Q: The target is a PemK/MazF family toxin from a type II toxin-antitoxin system of Eubacteriales, possibly just one domain. Its sequence is: MVELKDGTLELTRGTVVYVRNENASGHVVNGIHPAVVIQNDIGNKYSPTVIVAFLTSKVKRLDMKTHVVLQNYDNLRVSVVKTEQMATIDKRDILSVVEKLRLEDMARVDVAVRVSLGLGVN

The starting design, a 77-residue minibinder, is: DENYEGEPTPEEYLAILRSLGVPRQERIARRLFRMFEGGRQQEAIRRAREEIPKIKKPKVREVFEDALSMMERRAAQ

A model of the two together, with the target as the first chain:
């Protein structure tokens, strides 16, 4: 469980963060964007970067195997995790941690990540 | 590729400010969003522009700048 009560951010796999996009070149849009941490927790603890999958508020295709619909969270509107939209981000670009995904949602994200990366089961 | 401009809602901006522990700026932002939603869009934008240079914490200033950009985009539509 991520603790936010004393202003200390603890980044763990399955947390939802808001990330700033500080500088854009070409077609990258500046702004604050939500994402879910998919990096292992050893990396989350010791690396200056984290691996995330971006969220969108546009619910379009519910049958995509790389997408996971998130709903019924206090600090997050209905959103879709797009696991094909992975990025490595600098921890300094993380503005806040606002949710921790329920275990069932993170299990679906795990499956979707494996699909996005071409990884089998077993 | 889909457009990934999932900009925060006013409620989400306030949640970010709450998690950053800045109750004064959270109150200011709440007032600005109520003013914007209540039809005084250009006044809310002007007041946001006036507030941003007063904000010392970079992460808090970034939230206000992004919220200002959001309000400017919505007012132009």
């Amino acid at each position: 469980m991520v603790e936010l009560k004393d202003g200390t951010l603890e980044l763990t796999r399955g947390t939802v963060v808001y990330v700033r996009n500080e500088n854009a070149s070409g077609h990258v849009v500046n702004g604050i964007h939500p994402a879910v941490v998919i990096q292992n927790d050893i990396g989350n603890k010791y690396s200056p970067t984290v691996i995330v999958a971006f969220l969108t508020s546009k619910v379009k295709r519910l049958d995509m195997k790389t997408h996971v619909v998130l709903q019924n969270y206090d600090n997050l509107r209905v959103s879709v995790v797009k696991t094909e939209q992975m990025a490595t981000i600098d921890k300094r670009d993380i503005l806040s941690v606002v949710e921790k995904l329920r275990l069932e949602d993170m299990a679906r994200v795990d499956v979707a990540v494996r699909v996005s990366l071409g990884l089998g089961v077993n | 590729d889909e457009n990934y401009e999932g900009e925060p809602t006013p409620e989400e901006y306030l949640a970010i400010l709450r998690s950053l522990g800045v109750p004064r700026q959270e109150r200011i932002a709440r007032r600005l969003f109520r003013m914007f939603e209540g039809g005084r869009q250009q006044e809310a934008i002007r007041r946001a522009r006036e507030e941003i240079p007063k904000i010392k914490k970079p992460k808090v200033r970034e939230v206000f700048e992004d919220a200002l950009s959001m309000m400017e985009r919505r007012a132009a539509q």

What is the site like?

A: It is built mainly from the target's strands, including Y18, R20, I32, H33, P34, L95 and S96, and loop residues such as N30, S57, R77 and I94. The binder meets it with its N-terminal loop and helices 1 and 4. All structures and outcomes here are model predictions, untested by experiment.

Q: What does E7K do in the binder's N-terminal loop?

A: It is predicted to be harmless. E7 has no steady contact to lose, though the variant's pose is uncertain. The starting design remains the current lead.

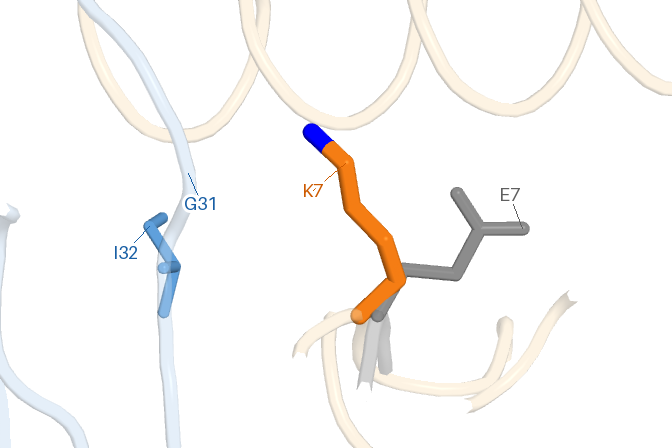
E7K near target G31 and I32, with the old side chain gray, the new one orange and target residues blue. Only one of the repeated predictions is pictured each time, with dashes for its possible hydrogen bonds; the text counts only contacts that most of the models share.

Q: And E2R in that loop, with V63E on helix 4?

A: The pair is predicted to be harmful and is dropped. Binder E2 only grazes target K60 and K82, while V63 rests on target I32. No reliable pose emerges, but a charge may suit that hydrophobic neighbor poorly.

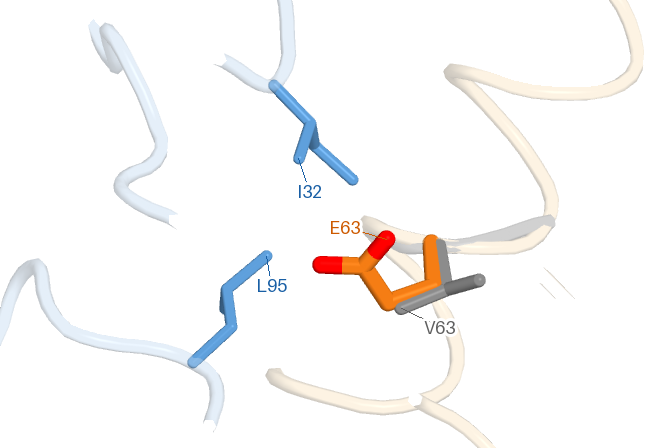
V63E, overlaid on the earlier pose, with target I32 and L95.

Q: How about Y4W in the loop and L20N on helix 1?

A: They are predicted to be harmless, leaving the lead unchanged. The binder's ring at position 4 moves from target Q85 to R77. Its L20 skims target L95, whereas N20 hydrogen-bonds to that residue's backbone, without an overall gain.

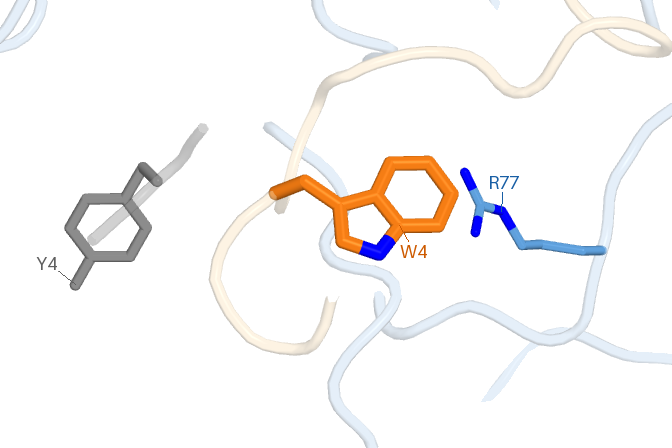
Y4W beside target R77, with the old binder overlaid on the new pose.

Q: What of D1G and E7M, both in the loop?

A: The prediction is again harmless, and neither is kept. Neither original side chain holds the target steadily, and the variant's placement is unclear.

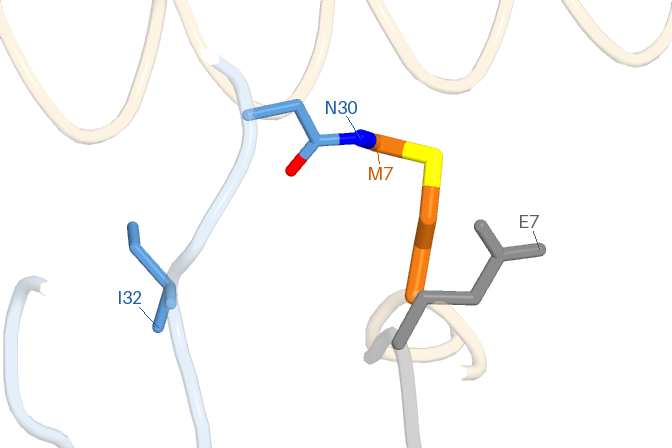
E7M with target N30 and I32.

Q: Take E5D in the loop with D66S on helix 4.

A: This variant is predicted to be helpful and becomes the current lead. Binder E5 lies against target V29, whereas the shorter D5 hydrogen-bonds to target S57. Binder S66 still touches target I32 but lacks the aspartate's bond to its backbone. Binder A15 and S19 also gain contacts with target N75 and V98. Neither replacement can be credited alone.

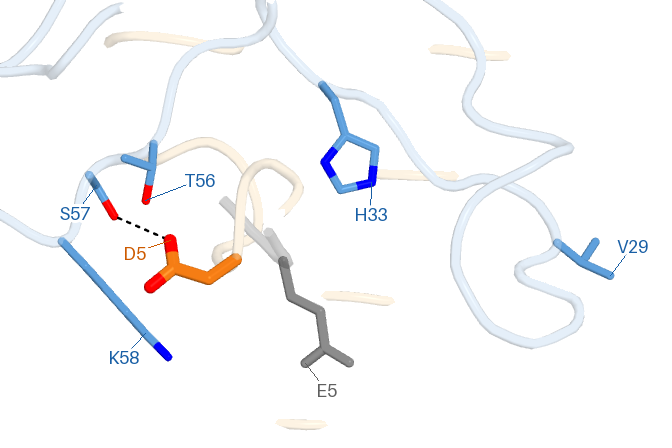
E5D among target V29, H33, T56, S57 and K58.

Q: What about Y4G with K59E on helix 4?

A: They are predicted to be harmful and are discarded. Binder Y4 only brushes the target, but K59 hydrogen-bonds to the backbone of target I94 and lies against L95. The new pose is uncertain, though glutamate cannot donate that bond.

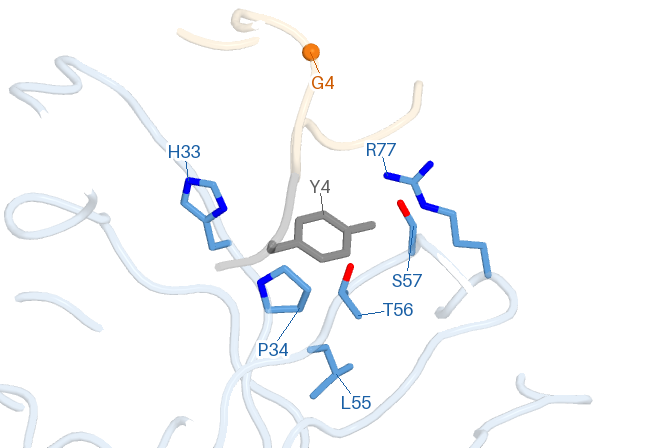
Y4G, overlaid on the earlier pose, with target H33, P34, L55, T56, S57 and R77.

Q: And E2S with V63F?

A: The pair is predicted to be harmful, so the lead stands. Binder E2 grazes target K58, K82 and Q85, and V63 grazes target I32. With no dependable new pose, these faint contacts do not explain the loss.

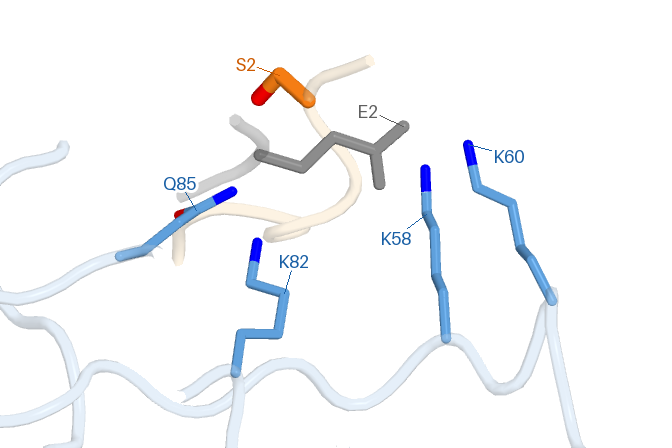
E2S with target K58, K60, K82 and Q85.

Q: What happens with E62R on helix 4?

A: It is predicted to be harmless, and is not adopted. Binder E62 forms a salt bridge with target R20. Arginine still lies against R20 despite the like charge, and the pose shifts, bringing binder P8 onto target Y18 while contacts with target N75 and V98 disappear. The bridge seems dispensable.

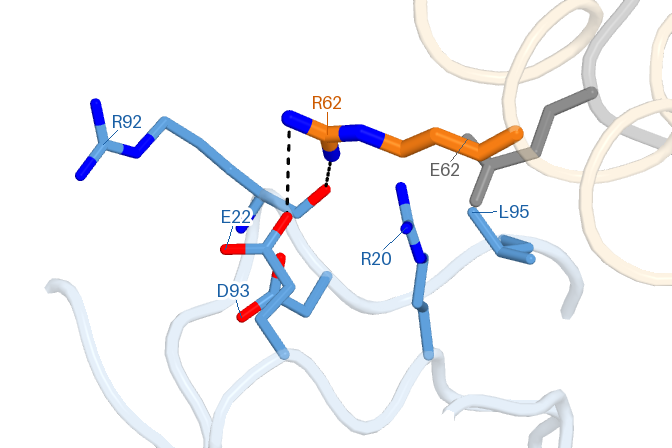
E62R with target R20, E22, R92, D93 and L95.

Q: And L20A?

A: It is predicted to be harmful and is left behind. In the current lead, binder L20 rests on target S96. The variant has no trustworthy pose, but alanine may be too short to reach that strand.

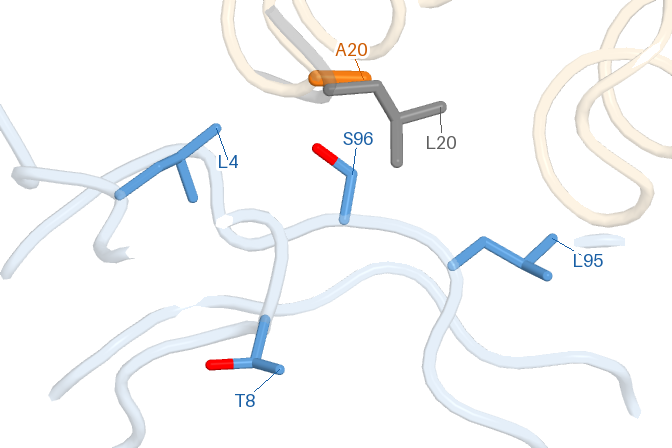
L20A with target L4, T8, L95 and S96.

Q: How do D5A and S66I fare?

A: Together they are predicted to be harmless, and the lead stays. Binder position 5 gives up its bond to target S57 and just brushes H33, while I66 contacts target I32 as serine does. That bond appears inessential, unless isoleucine compensates.

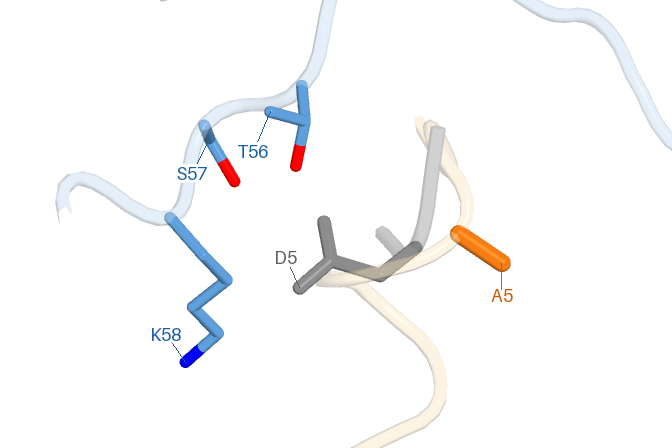
D5A with target T56, S57 and K58.

Q: What about E12R and R18T, both on helix 1?

A: This variant is predicted to be very harmful and is dropped. Binder E12 forms a salt bridge with target R77, and binder R18 hydrogen-bonds to target N75. No clear pose results. Arginine could repel R77, and threonine may fall short of N75.

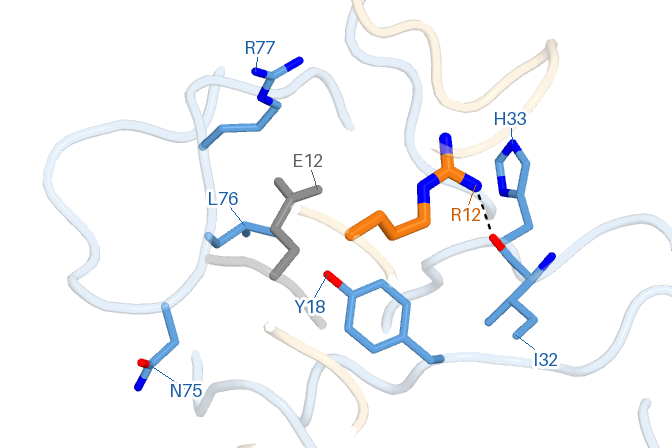
E12R with target Y18, I32, H33, N75, L76 and R77.

Q: And I16L on helix 1, with K59L?

A: These are predicted to be severely harmful and are not kept. Binder I16 sits against target Y18, and K59 bonds to the backbone of target I94. The new arrangement is uncertain, but leucine cannot make the lysine's bond, and its branching may fit Y18 differently from isoleucine's.

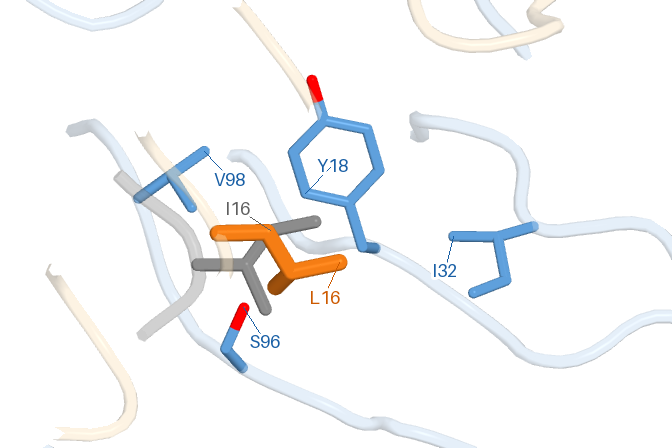
I16L with target Y18, I32, S96 and V98.

Q: What comes of K59F with E62D?

A: The pair is predicted to be strongly harmful, so the lead holds. No credible pose is found. Binder F59 has no side-chain donor for target I94, and D62 has less reach toward target R20 than glutamate. Either could contribute.

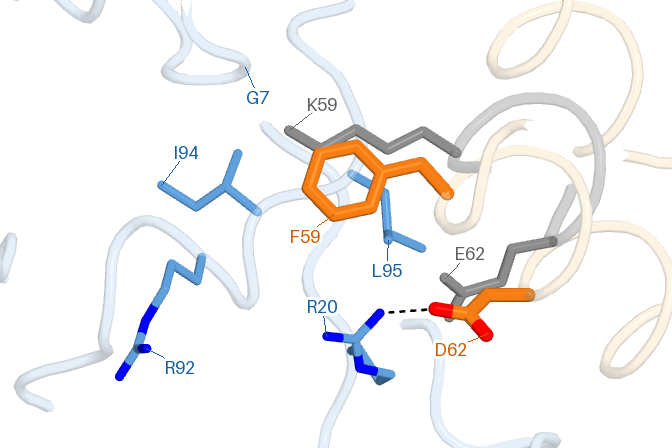
K59F and E62D with target G7, R20, R92, I94 and L95.

Q: And E62F alone?

A: It is predicted to be helpful and becomes the current lead. The salt bridge goes, but the binder's ring spreads across target R20, N30 and I32. The pose shifts, bringing binder Y13 onto target I32 and giving up contacts with target N75 and a bond to S96. Broad packing apparently matters more here than charge pairing.

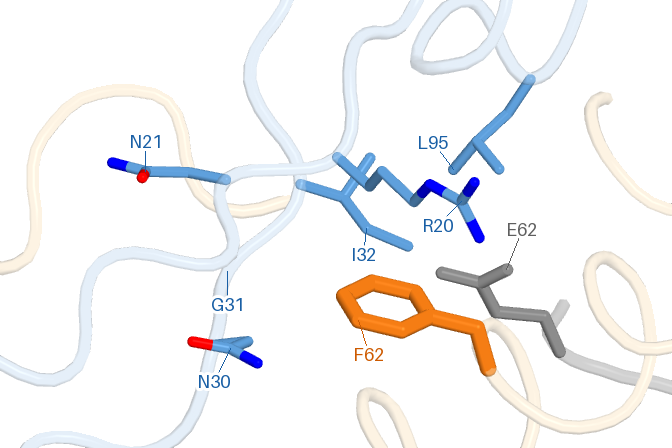
E62F with target R20, N21, N30, G31, I32 and L95.

Q: What about G6Y in the loop, with L20Q?

A: The combination is predicted to be helpful and takes over as lead. Binder G6 only skims the surface, whereas Y6 lies against target H33, P34 and R77 and hydrogen-bonds to R77. Binder Q20 bonds to the backbone of target L95, which leucine only grazes in this pose, and binder E2 gains a salt bridge with target K60. Filling the space beside glycine plausibly helps, though the replacements' effects cannot be separated.

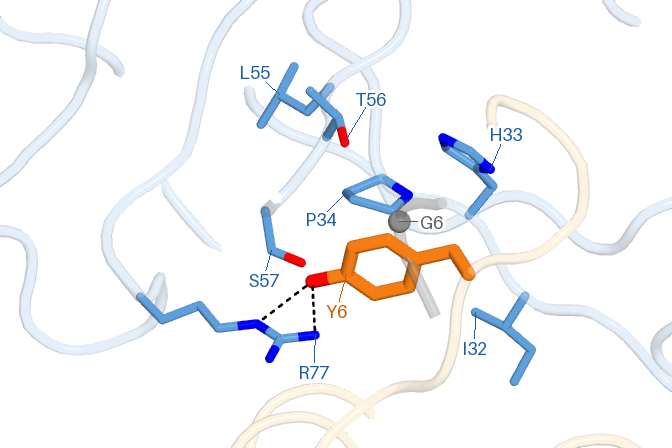
G6Y with target I32, H33, P34, L55, T56, S57 and R77.

Q: And D5Y with S66I?

A: They are predicted to be harmful and are set aside. Binder D5 now hydrogen-bonds to target H27, and S66 to the backbone of target N30. Both bonds vanish, as does the bridge to target K60, although I66 adds contact with target G31. S66I is tolerated in the earlier pairing, so the cost may come from tyrosine or from serine's newer role.

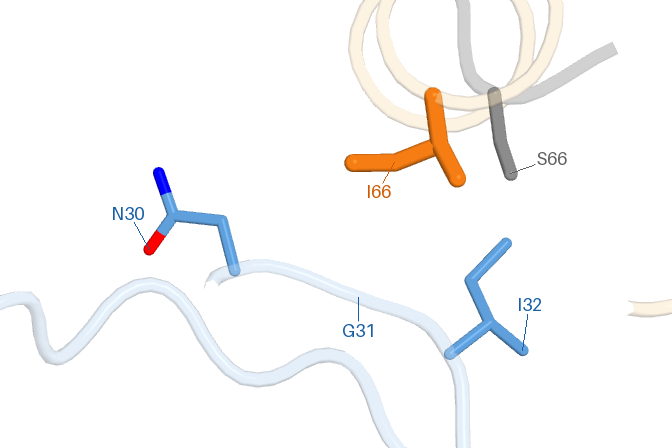
S66I with target N30, G31 and I32.

Q: How about Y4D with Y6W?

A: This variant is predicted to be helpful and is the new lead. Binder position 4 makes only glancing contacts either way. Binder W6 loses the tyrosine's bond to target R77 and its contact with H33, but covers target P34, T56, S57, R77 and S79. The pose shifts and the bridge to target K60 goes. The larger ring is a likely contributor, though D4 may also matter.

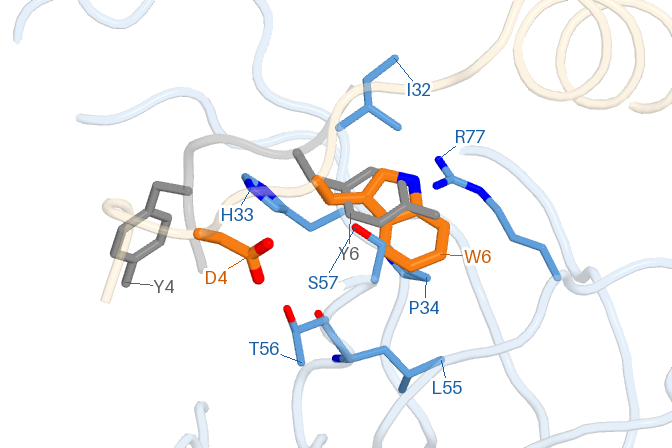
Y6W and Y4D with target I32, H33, P34, L55, T56, S57 and R77.

Q: What do E12T and K59R do?

A: They are predicted to be harmful and are not retained. Binder T12 still touches target Y18, but a hydrogen bond replaces the salt bridge to target R77. Binder R59 keeps the lysine's contacts, while binder P8 leaves target I32. The lost charge pair may be the cost, but arginine cannot be cleared.

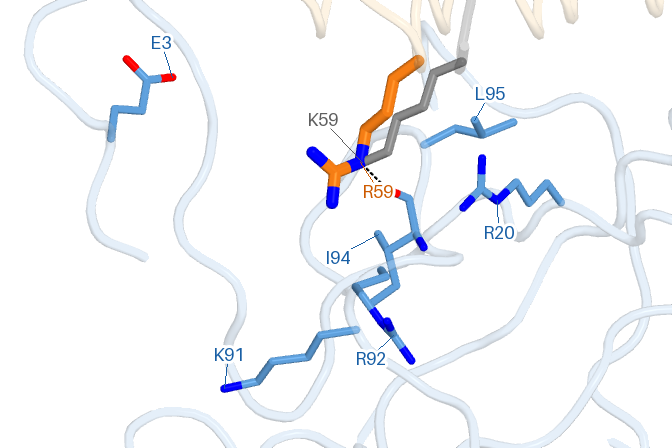
K59R with target E3, R20, K91, R92, I94 and L95.

Q: And D5L with E65R on helix 4?

A: The pair is predicted to be harmless, leaving the lead in place. Binder D5 now only brushes target S57 and K58, and leucine makes no steady contact. Binder position 65 grazes target N30 with either charge, so both positions seem peripheral.

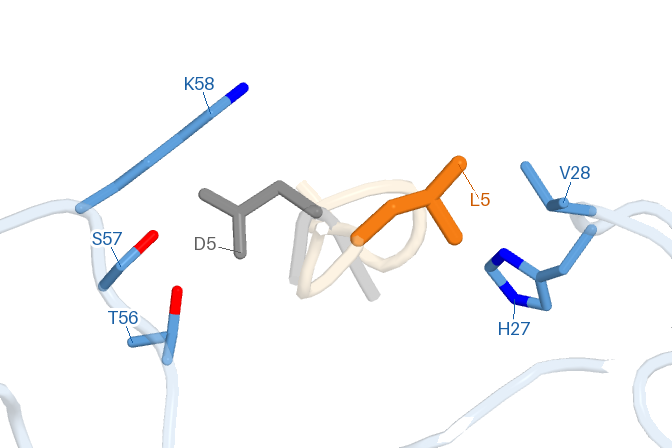
D5L with target H27, V28, T56, S57 and K58.

Q: Which design comes out best overall?

A: The one carrying Y4D, E5D, G6W, L20Q, E62F and D66S relative to the start. It is predicted to be far better than the starting design, with a confidently modelled interface. Its sequence is: DENDDWEPTPEEYLAILRSQGVPRQERIARRLFRMFEGGRQQEAIRRAREEIPKIKKPKVRFVFESALSMMERRAAQ

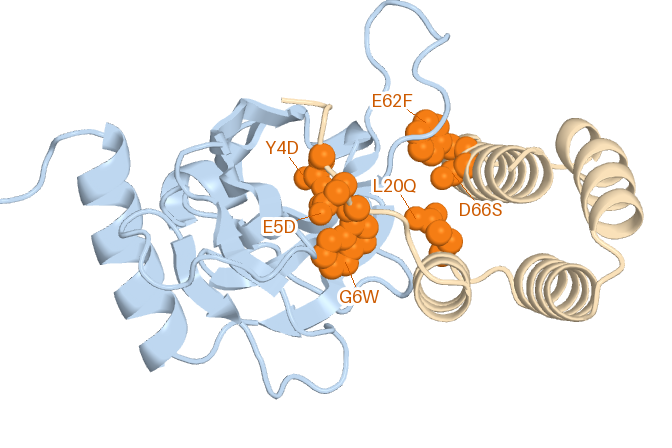
The final complex, with the target pale blue, the binder pale orange and side chains that differ from the start as orange spheres.

Q: What does this target want from a binder?

A: The predictions favor large aromatics at two binder positions: tryptophan at 6, between target P34, S57 and R77, and phenylalanine at 62, across target R20, N30, G31 and I32. Binder P8, Y13 and I16 add nonpolar packing around target I32, with I16 also meeting target Y18 and S96.

Around this packing, they favor an acid at binder position 12 facing target R77, and hydrogen-bonding side chains for the target's backbone: K59 for I94, Q20 for L95 and S66 for N30. Binder positions 1, 7 and 65 appear tolerant.

They disfavor alanine at binder position 20. Every variant that changes binder E12, I16, K59 or V63 also fares worse, so those are best left alone, although each is changed only alongside another replacement.